The target is a DUF6876 domain-containing protein from Synergistales, possibly a single domain of it.

Target sequence: METSDRIRSALACQIGTEHYWKVFPDDDAFKITDGVKMMAEMCEAFWLVADILACQHTQKAKRKALQTWTLTLNTKDKSADALLIGEDGNGRILAKLEIPYTDFPLPEGITLFLEDGVLLLPSEH

Starting minibinder sequence: MTEKERREFLFRIEREFRRIKREIRNKEEARAKLEEYYRRVLEDNPDLDPTMKLKIRAYYYFMLLTL

Structure prediction before any mutation:
Amino acid sequence: METSDRIRSALACQIGTEHYWKVFPDDDAFKITDGVKMMAEMCEAFWLVADILACQHTQKAKRKALQTWTLTLNTKDKSADALLIGEDGNGRILAKLEIPYTDFPLPEGITLFLEDGVLLLPSEH
Amino acid sequence: MTEKERREFLFRIEREFRRIKREIRNKEEARAKLEEYYRRVLEDNPDLDPTMKLKIRAYYYFMLLTL
């Protein structure tokens, strides 16, 4: 089984979470699910979670309870390996980040939801 | 620092955090080395902006969460 297929299958099995994990022990405003924790481990993508976390401190993203974050790989211009776009529930762009280098293992990228400070996989919704 | 230079720097730091966690089997030793590296990064780079410091702190705590 290809590495990406193994990861994709594992993520699909994350249909709910038993735990909510704080990133910083002293901060309960941003948490991740079991599925996101596993995704970040398997994909070596802690930087992705950190980028999303950091954007929560911007005026555009602050107090936006519902957000969709999409990582897209393979830009034609070669100025960046990937593009990370955050949107609110109305399709408004919260952030657009060029990622110059990534070893993200899924060529189709990934979409994550942020709901009331909890970052989760679509399968866990 | 340019945005590209910031991203390249953060990429190197995140990769080093992953290397330390991967290569040290003993969890107590890994925790100590992760903390030592985190402190060294901050000491060697006192003028990092708050967003960069936040991401580096997040990298550190992610390693701890996954030991």

All structures and binding effects here are computed estimates, and it would take experiments to confirm them.

The first step was L65M, in the binder's third helix, where the leucine lay against the target's W21 and K37. The variant outperformed the start in silico and became the working design. Methionine kept both neighbours and also reached target I32, probably because its longer, unbranched side chain could extend further into this hydrophobic patch.

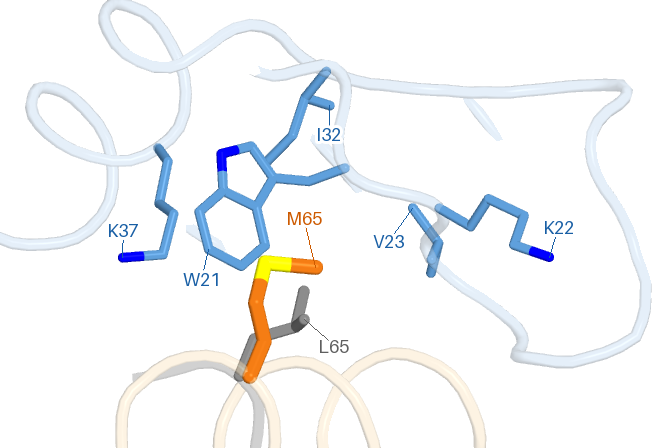
L65M near target W21, I32 and K37, with the old side chain in gray, the new one in orange and target residues in blue. These views use one predicted model apiece and draw its polar contacts as dashes; a bond that most other predictions lack is treated as absent in the text.

M65Y next replaced that methionine, which touched target W21, I32 and K37. The modelled interaction got much weaker, so M65 stayed. Tyrosine traded those partners for target V23, and binder F62 lost target A50. A rigid ring apparently could not follow the path of the flexible methionine.

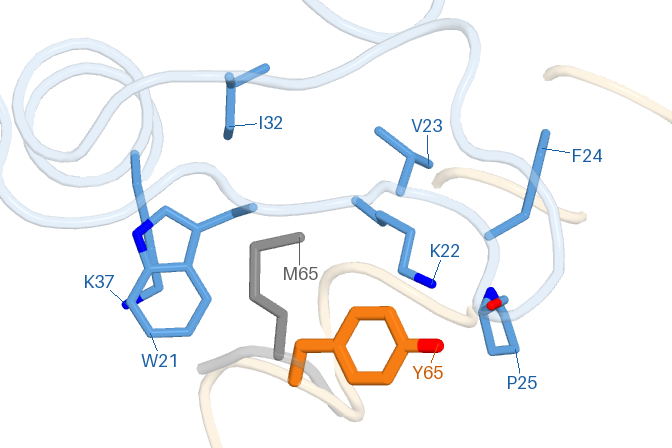
M65Y with target W21, V23, I32 and K37.

Then came R18L/R57K/F62M. In the binder's first helix, R18 formed a salt bridge with target E44; in the third, R57 touched target F24, and F62 sat against V23, F46, V49 and A50. The set was predicted to stabilize the complex and joined L65M in the working design.

L18 gave up the salt bridge but stayed against E44 and reached F46, K57 remained on F24, and M62 kept V23, F46 and V49. Binder E14 also gained hydrogen bonds to the backbone of target F46 and W47. A closer fit around F46 may explain the gain, though no single substitution can be credited.

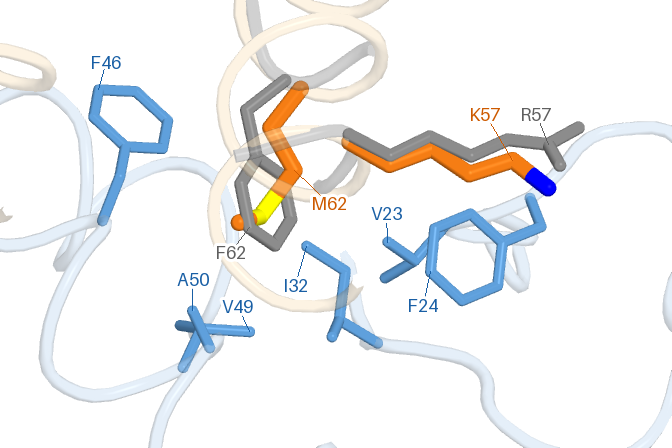
F62M and R57K with target V23, F24, F46 and V49.

R7M/E14K/M65L changed R7, which paired with target D51 and touched P100; E14, with its hydrogen bonds to the target backbone; and M65, which lay among target W21, V23, I32 and K37. This variant underperformed badly in silico. M7 kept only P100, L65 lost V23, and K14 formed a salt bridge with target D103 while binder R15 lost its own. Lysine cannot accept hydrogen bonds as glutamate does, making E14K a plausible culprit, but the step also undid the earlier L65M gain.

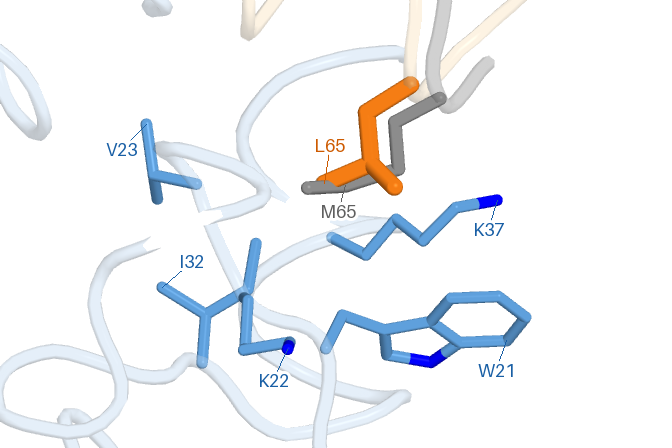
M65L with target W21, V23, I32 and K37.

Y59F removed the hydroxyl from a third-helix tyrosine resting on target F46, W47 and A50. The modelled interaction was essentially unchanged, and Y59 was kept. Phenylalanine had the same partners, suggesting that the hydroxyl contributed little.

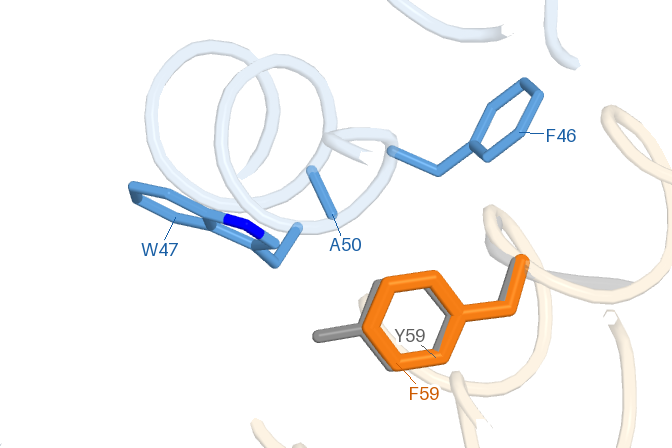
Y59F with target F46, W47 and A50.

K4Y, near the start of the first helix, replaced a lysine that only grazed target P100. It performed on a par with the working design in silico and was not adopted. The ring did settle against P100, a common aromatic–proline pairing, but this peripheral contact seemed to add little.

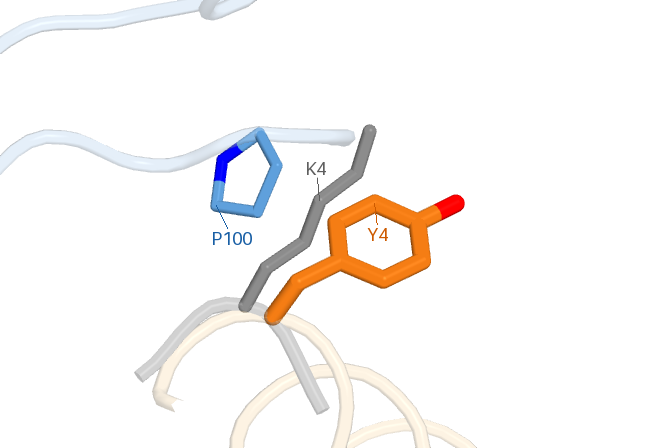
K4Y beside target P100.

K4Y/E8D/T66I combined that substitution with changes at E8, which had no consistent target partner, and T66, which touched target K37, E41 and F46. The set was predicted to leave the complex about as stable as before. Y4 again met P100, D8 found no lasting partner, and I66 kept the threonine's neighbours, as might be expected of another beta-branched side chain.

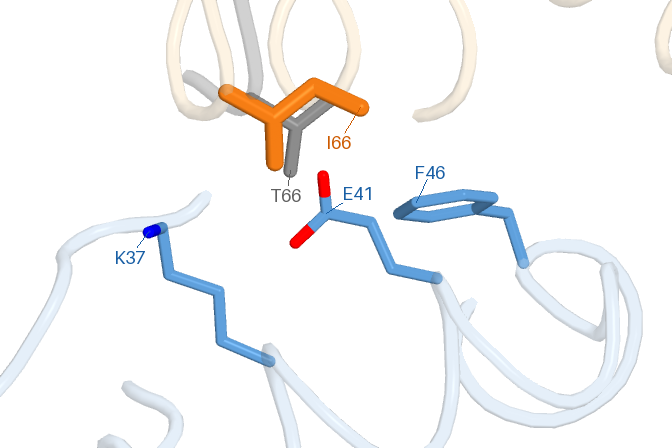
T66I with target K37, E41 and F46.

L54F enlarged a third-helix leucine lying against target F24, L53, A54 and H57. The modelled interaction held level, and L54 stayed. Phenylalanine touched the same residues, while binder Y61 lost target F24 and binder M62 lost V23. The ring evidently fitted, perhaps at some cost to its neighbours.

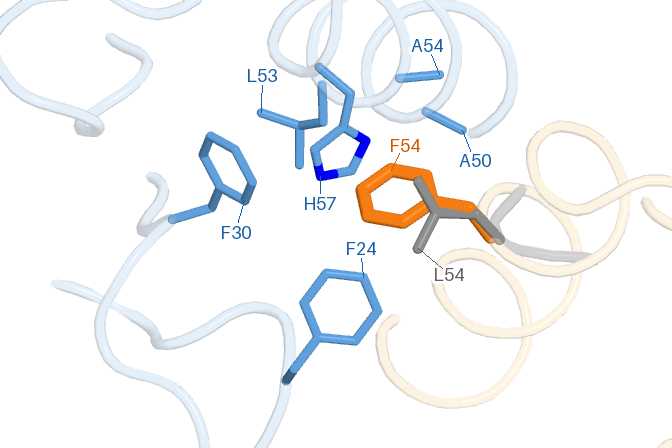
L54F with target F24, L53, A54 and H57.

M63L altered a residue whose only target partner was F46. In silico, the variant neither outperformed nor underperformed the working design. Leucine kept the contact, so either medium-sized hydrophobic side chain seemed adequate.

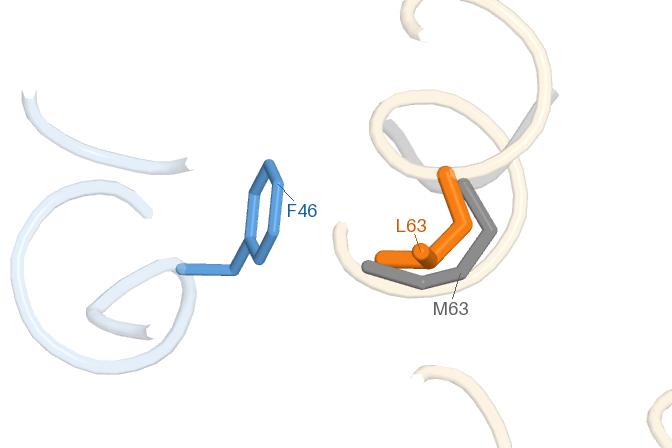
M63L beside target F46.

The next step was L18V/K57F/Y59V. L18 touched target E44 and F46, K57 touched F24, and Y59 covered F46, W47 and A50. Together the substitutions were predicted to destabilize the complex, and they were dropped. V18 retained only E44 and V59 only F46, while F57 added target P25. Binder E14 also lost its side-chain contact with W47, and M65 lost I32. Shortening two side chains around F46 may have loosened the fit, but this step could not apportion the loss.

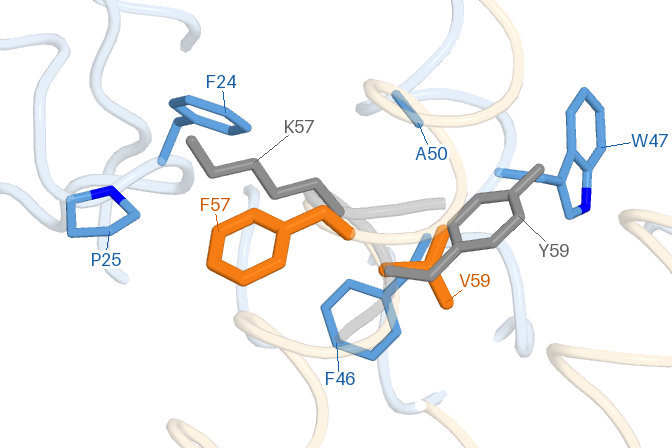
Y59V and K57F with target F24, P25, F46, W47 and A50.

Y59V was then made alone, again removing the ring from target F46, W47 and A50. The modelled interaction stayed about the same. Valine reached only F46, and even binder L18's contact with F46 disappeared without a clear penalty. The previous loss therefore probably involved L18V, K57F or the combination.

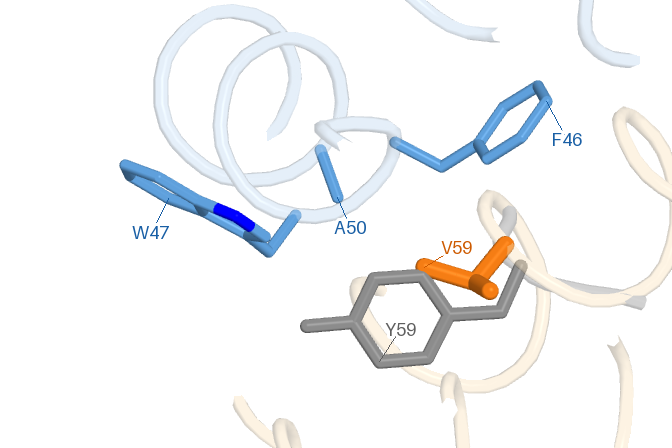
Y59V with target F46, W47 and A50.

Y59L put leucine in place of the same tyrosine. It matched the working design in silico, so Y59 remained. Leucine held target F46 and A50 but not W47, and binder M62 picked up A50. Position 59 appeared not to need an aromatic ring.

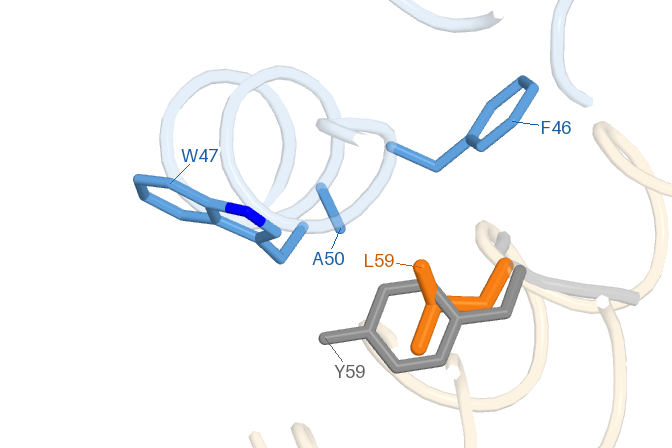
Y59L with target F46, W47 and A50.

R7K/R15Y/R22K replaced first-helix arginines that formed salt bridges with target D51, D103 and E44, respectively. The modelled interaction got weaker, and the arginines were retained. Both lysines preserved their bridges, whereas Y15 had no stable partner, and binder F11 lost target Y101. The missing charge pair with D103 was the most visible explanation, although R15Y was not tested alone.

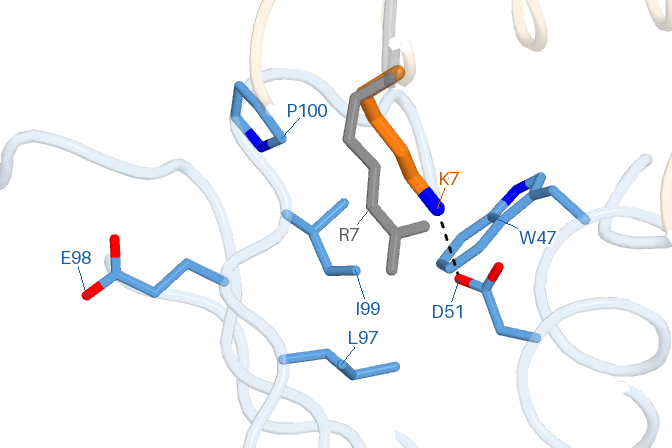
R7K with target W47, D51 and P100.

K55L/Y61M/M62K changed the target-facing side of the third helix. K55 paired with target D51 and lay along A50 and A54, Y61 rested on F24 and P25, and M62 sat among V23, F46 and V49. The set was predicted to destabilize the complex severely. The binder could no longer be placed reliably, so its new contacts were unknown. Putting a charge into a hydrophobic patch would likely be costly, as could removing the partner of D51.

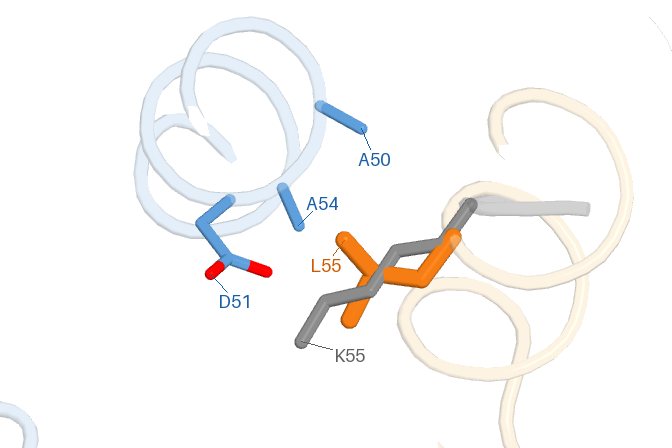
K55L with target A50, D51 and A54.

In R7T/R15Q/A58L, the arginines paired with target D51 and D103 were replaced along with a small third-helix residue facing target F24. The variant underperformed the working design by a wide margin in silico. T7 kept only P100, and Q15 merely brushed E44. L58 reached F24, A50 and L53, but binder L54 lost target L53, M62 lost V23, and E14 lost its side-chain contact with F46. The larger leucine may have wedged the surfaces apart, compounding the loss of the salt bridges.

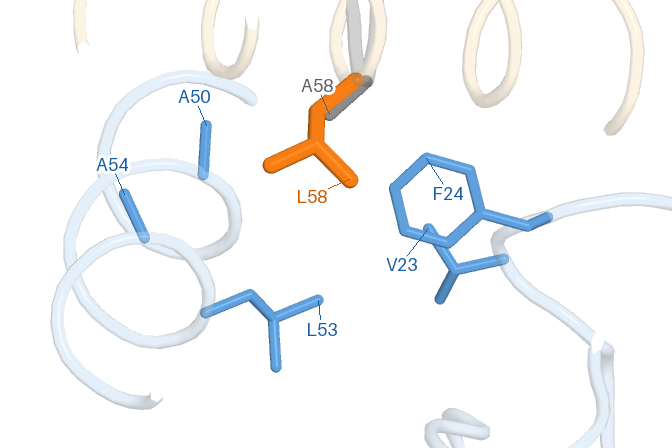
A58L with target F24, A50 and L53.

T51L/Y59K/T66V involved T51, at the very edge of contact with target A54; Y59, on target F46, W47 and A50; and T66, against K37, E41 and F46. No appreciable change in stability was predicted, and the set was left out. L51 only skimmed A54 and H57, V66 kept the threonine's partners, and K59 had just glancing contact with the tyrosine's. Tolerance of even a lysine suggested that position 59 was partly open to solvent.

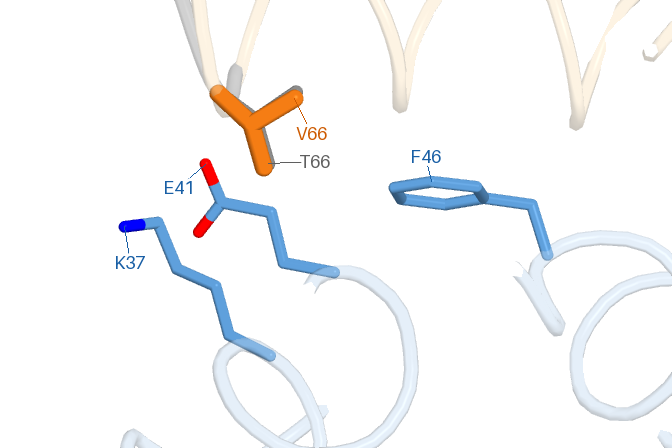
T66V with target K37, E41 and F46.

R7H/K57M/Y59L replaced R7, on target D51 and P100; K57, on F24; and Y59, on F46, W47 and A50. The modelled interaction was about as strong as before. M57 stayed on F24, and L59 kept F46 and A50. H7 lost the salt bridge but lay against target I99 and P100 and hydrogen-bonded to the backbone of Y101, which may have compensated.

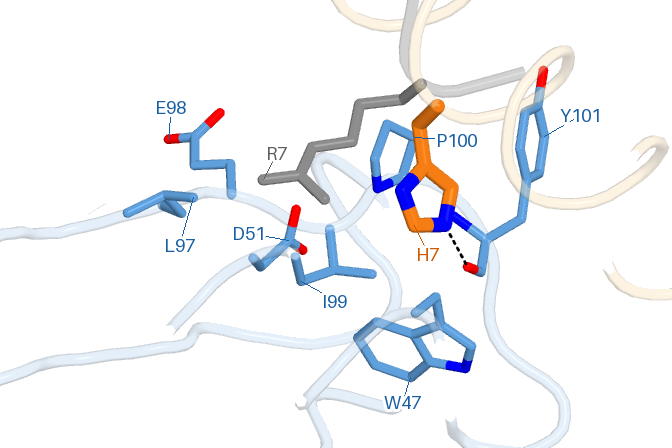
R7H with target D51, I99, P100 and Y101.

R7Y changed only the arginine on target D51 and P100. The variant ran level with the working design in silico, and R7 was kept. Tyrosine rested against I99 and P100 with no salt bridge. That bridge thus seemed replaceable, at least by a ring, and its loss alone need not explain the results with M7 and T7.

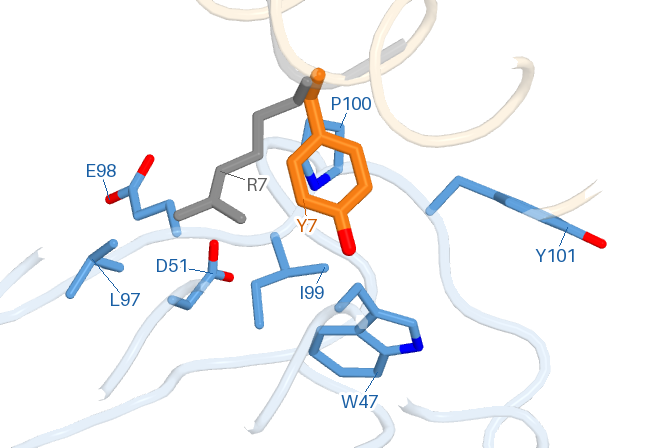
R7Y with target D51, I99 and P100.

K55E/Y61F/M65A reversed the charge paired with target D51, removed the hydroxyl from the ring on target F24 and P25, and shortened the methionine among W21, V23, I32 and K37. The modelled interaction became far weaker. F61 kept its partners, but E55 placed a negative charge close to D51, and A65 was left just brushing K37. Repulsion and a vacated hydrophobic patch probably both contributed.

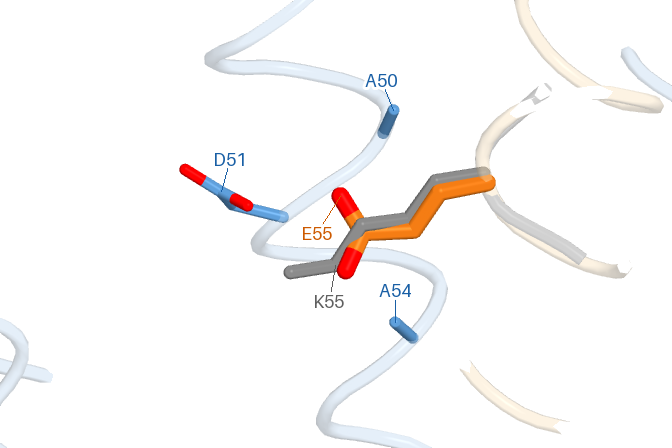
K55E with target A50, D51 and A54.

The best design overall was therefore the working design from the third step, carrying R18L/R57K/F62M/L65M. It far outperformed the start in silico, and its interface was predicted with confidence.

Final sequence: MTEKERREFLFRIEREFLRIKREIRNKEEARAKLEEYYRRVLEDNPDLDPTMKLKIKAYYYMMLMTL

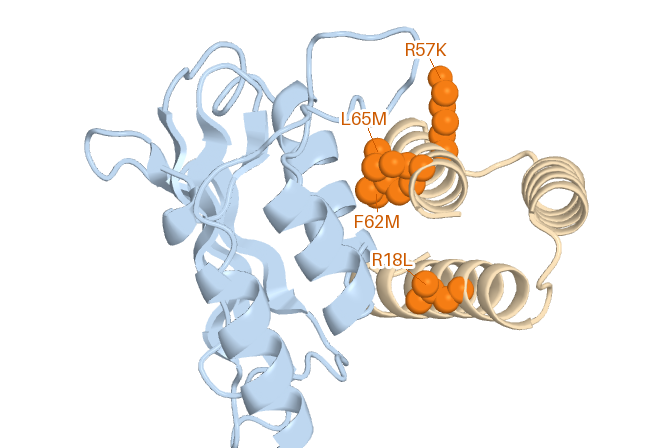
The whole final complex, with the target in pale blue, the binder in pale orange and side chains that differ from the start as orange spheres.

The predictions favored a binder whose third helix covers the target's hydrophobic surface with flexible, moderately sized side chains. The clearest evidence was at binder position 65, where methionine reached target W21, V23, I32 and K37 and did better than leucine and much better than tyrosine. The best design also had M62 against target V23, F46 and V49, L18 beside F46, a small A58 facing F24, and a ring at 61 over F24 and P25, although these positions were only varied in combinations.

On the polar side, the predictions favored an acidic binder residue at 14 to accept hydrogen bonds from the backbone of target F46 and W47, and basic residues at 55 and 15 to meet target D51 and D103. These preferences also came from combined substitutions. Binder K21 and R22 added salt bridges to target E41 and E44.

Other binder positions were more permissive: 7 accepted a ring in place of arginine, 54 and 63 took other hydrophobic residues, 66 took other beta-branched ones, and 59 tolerated everything tried. The changes to avoid, judging by the predicted losses, were tyrosine or alanine at 65, a charge at 62, extra bulk at 58, lysine at 14, an uncharged residue at 15, and a neutral or acidic residue at 55.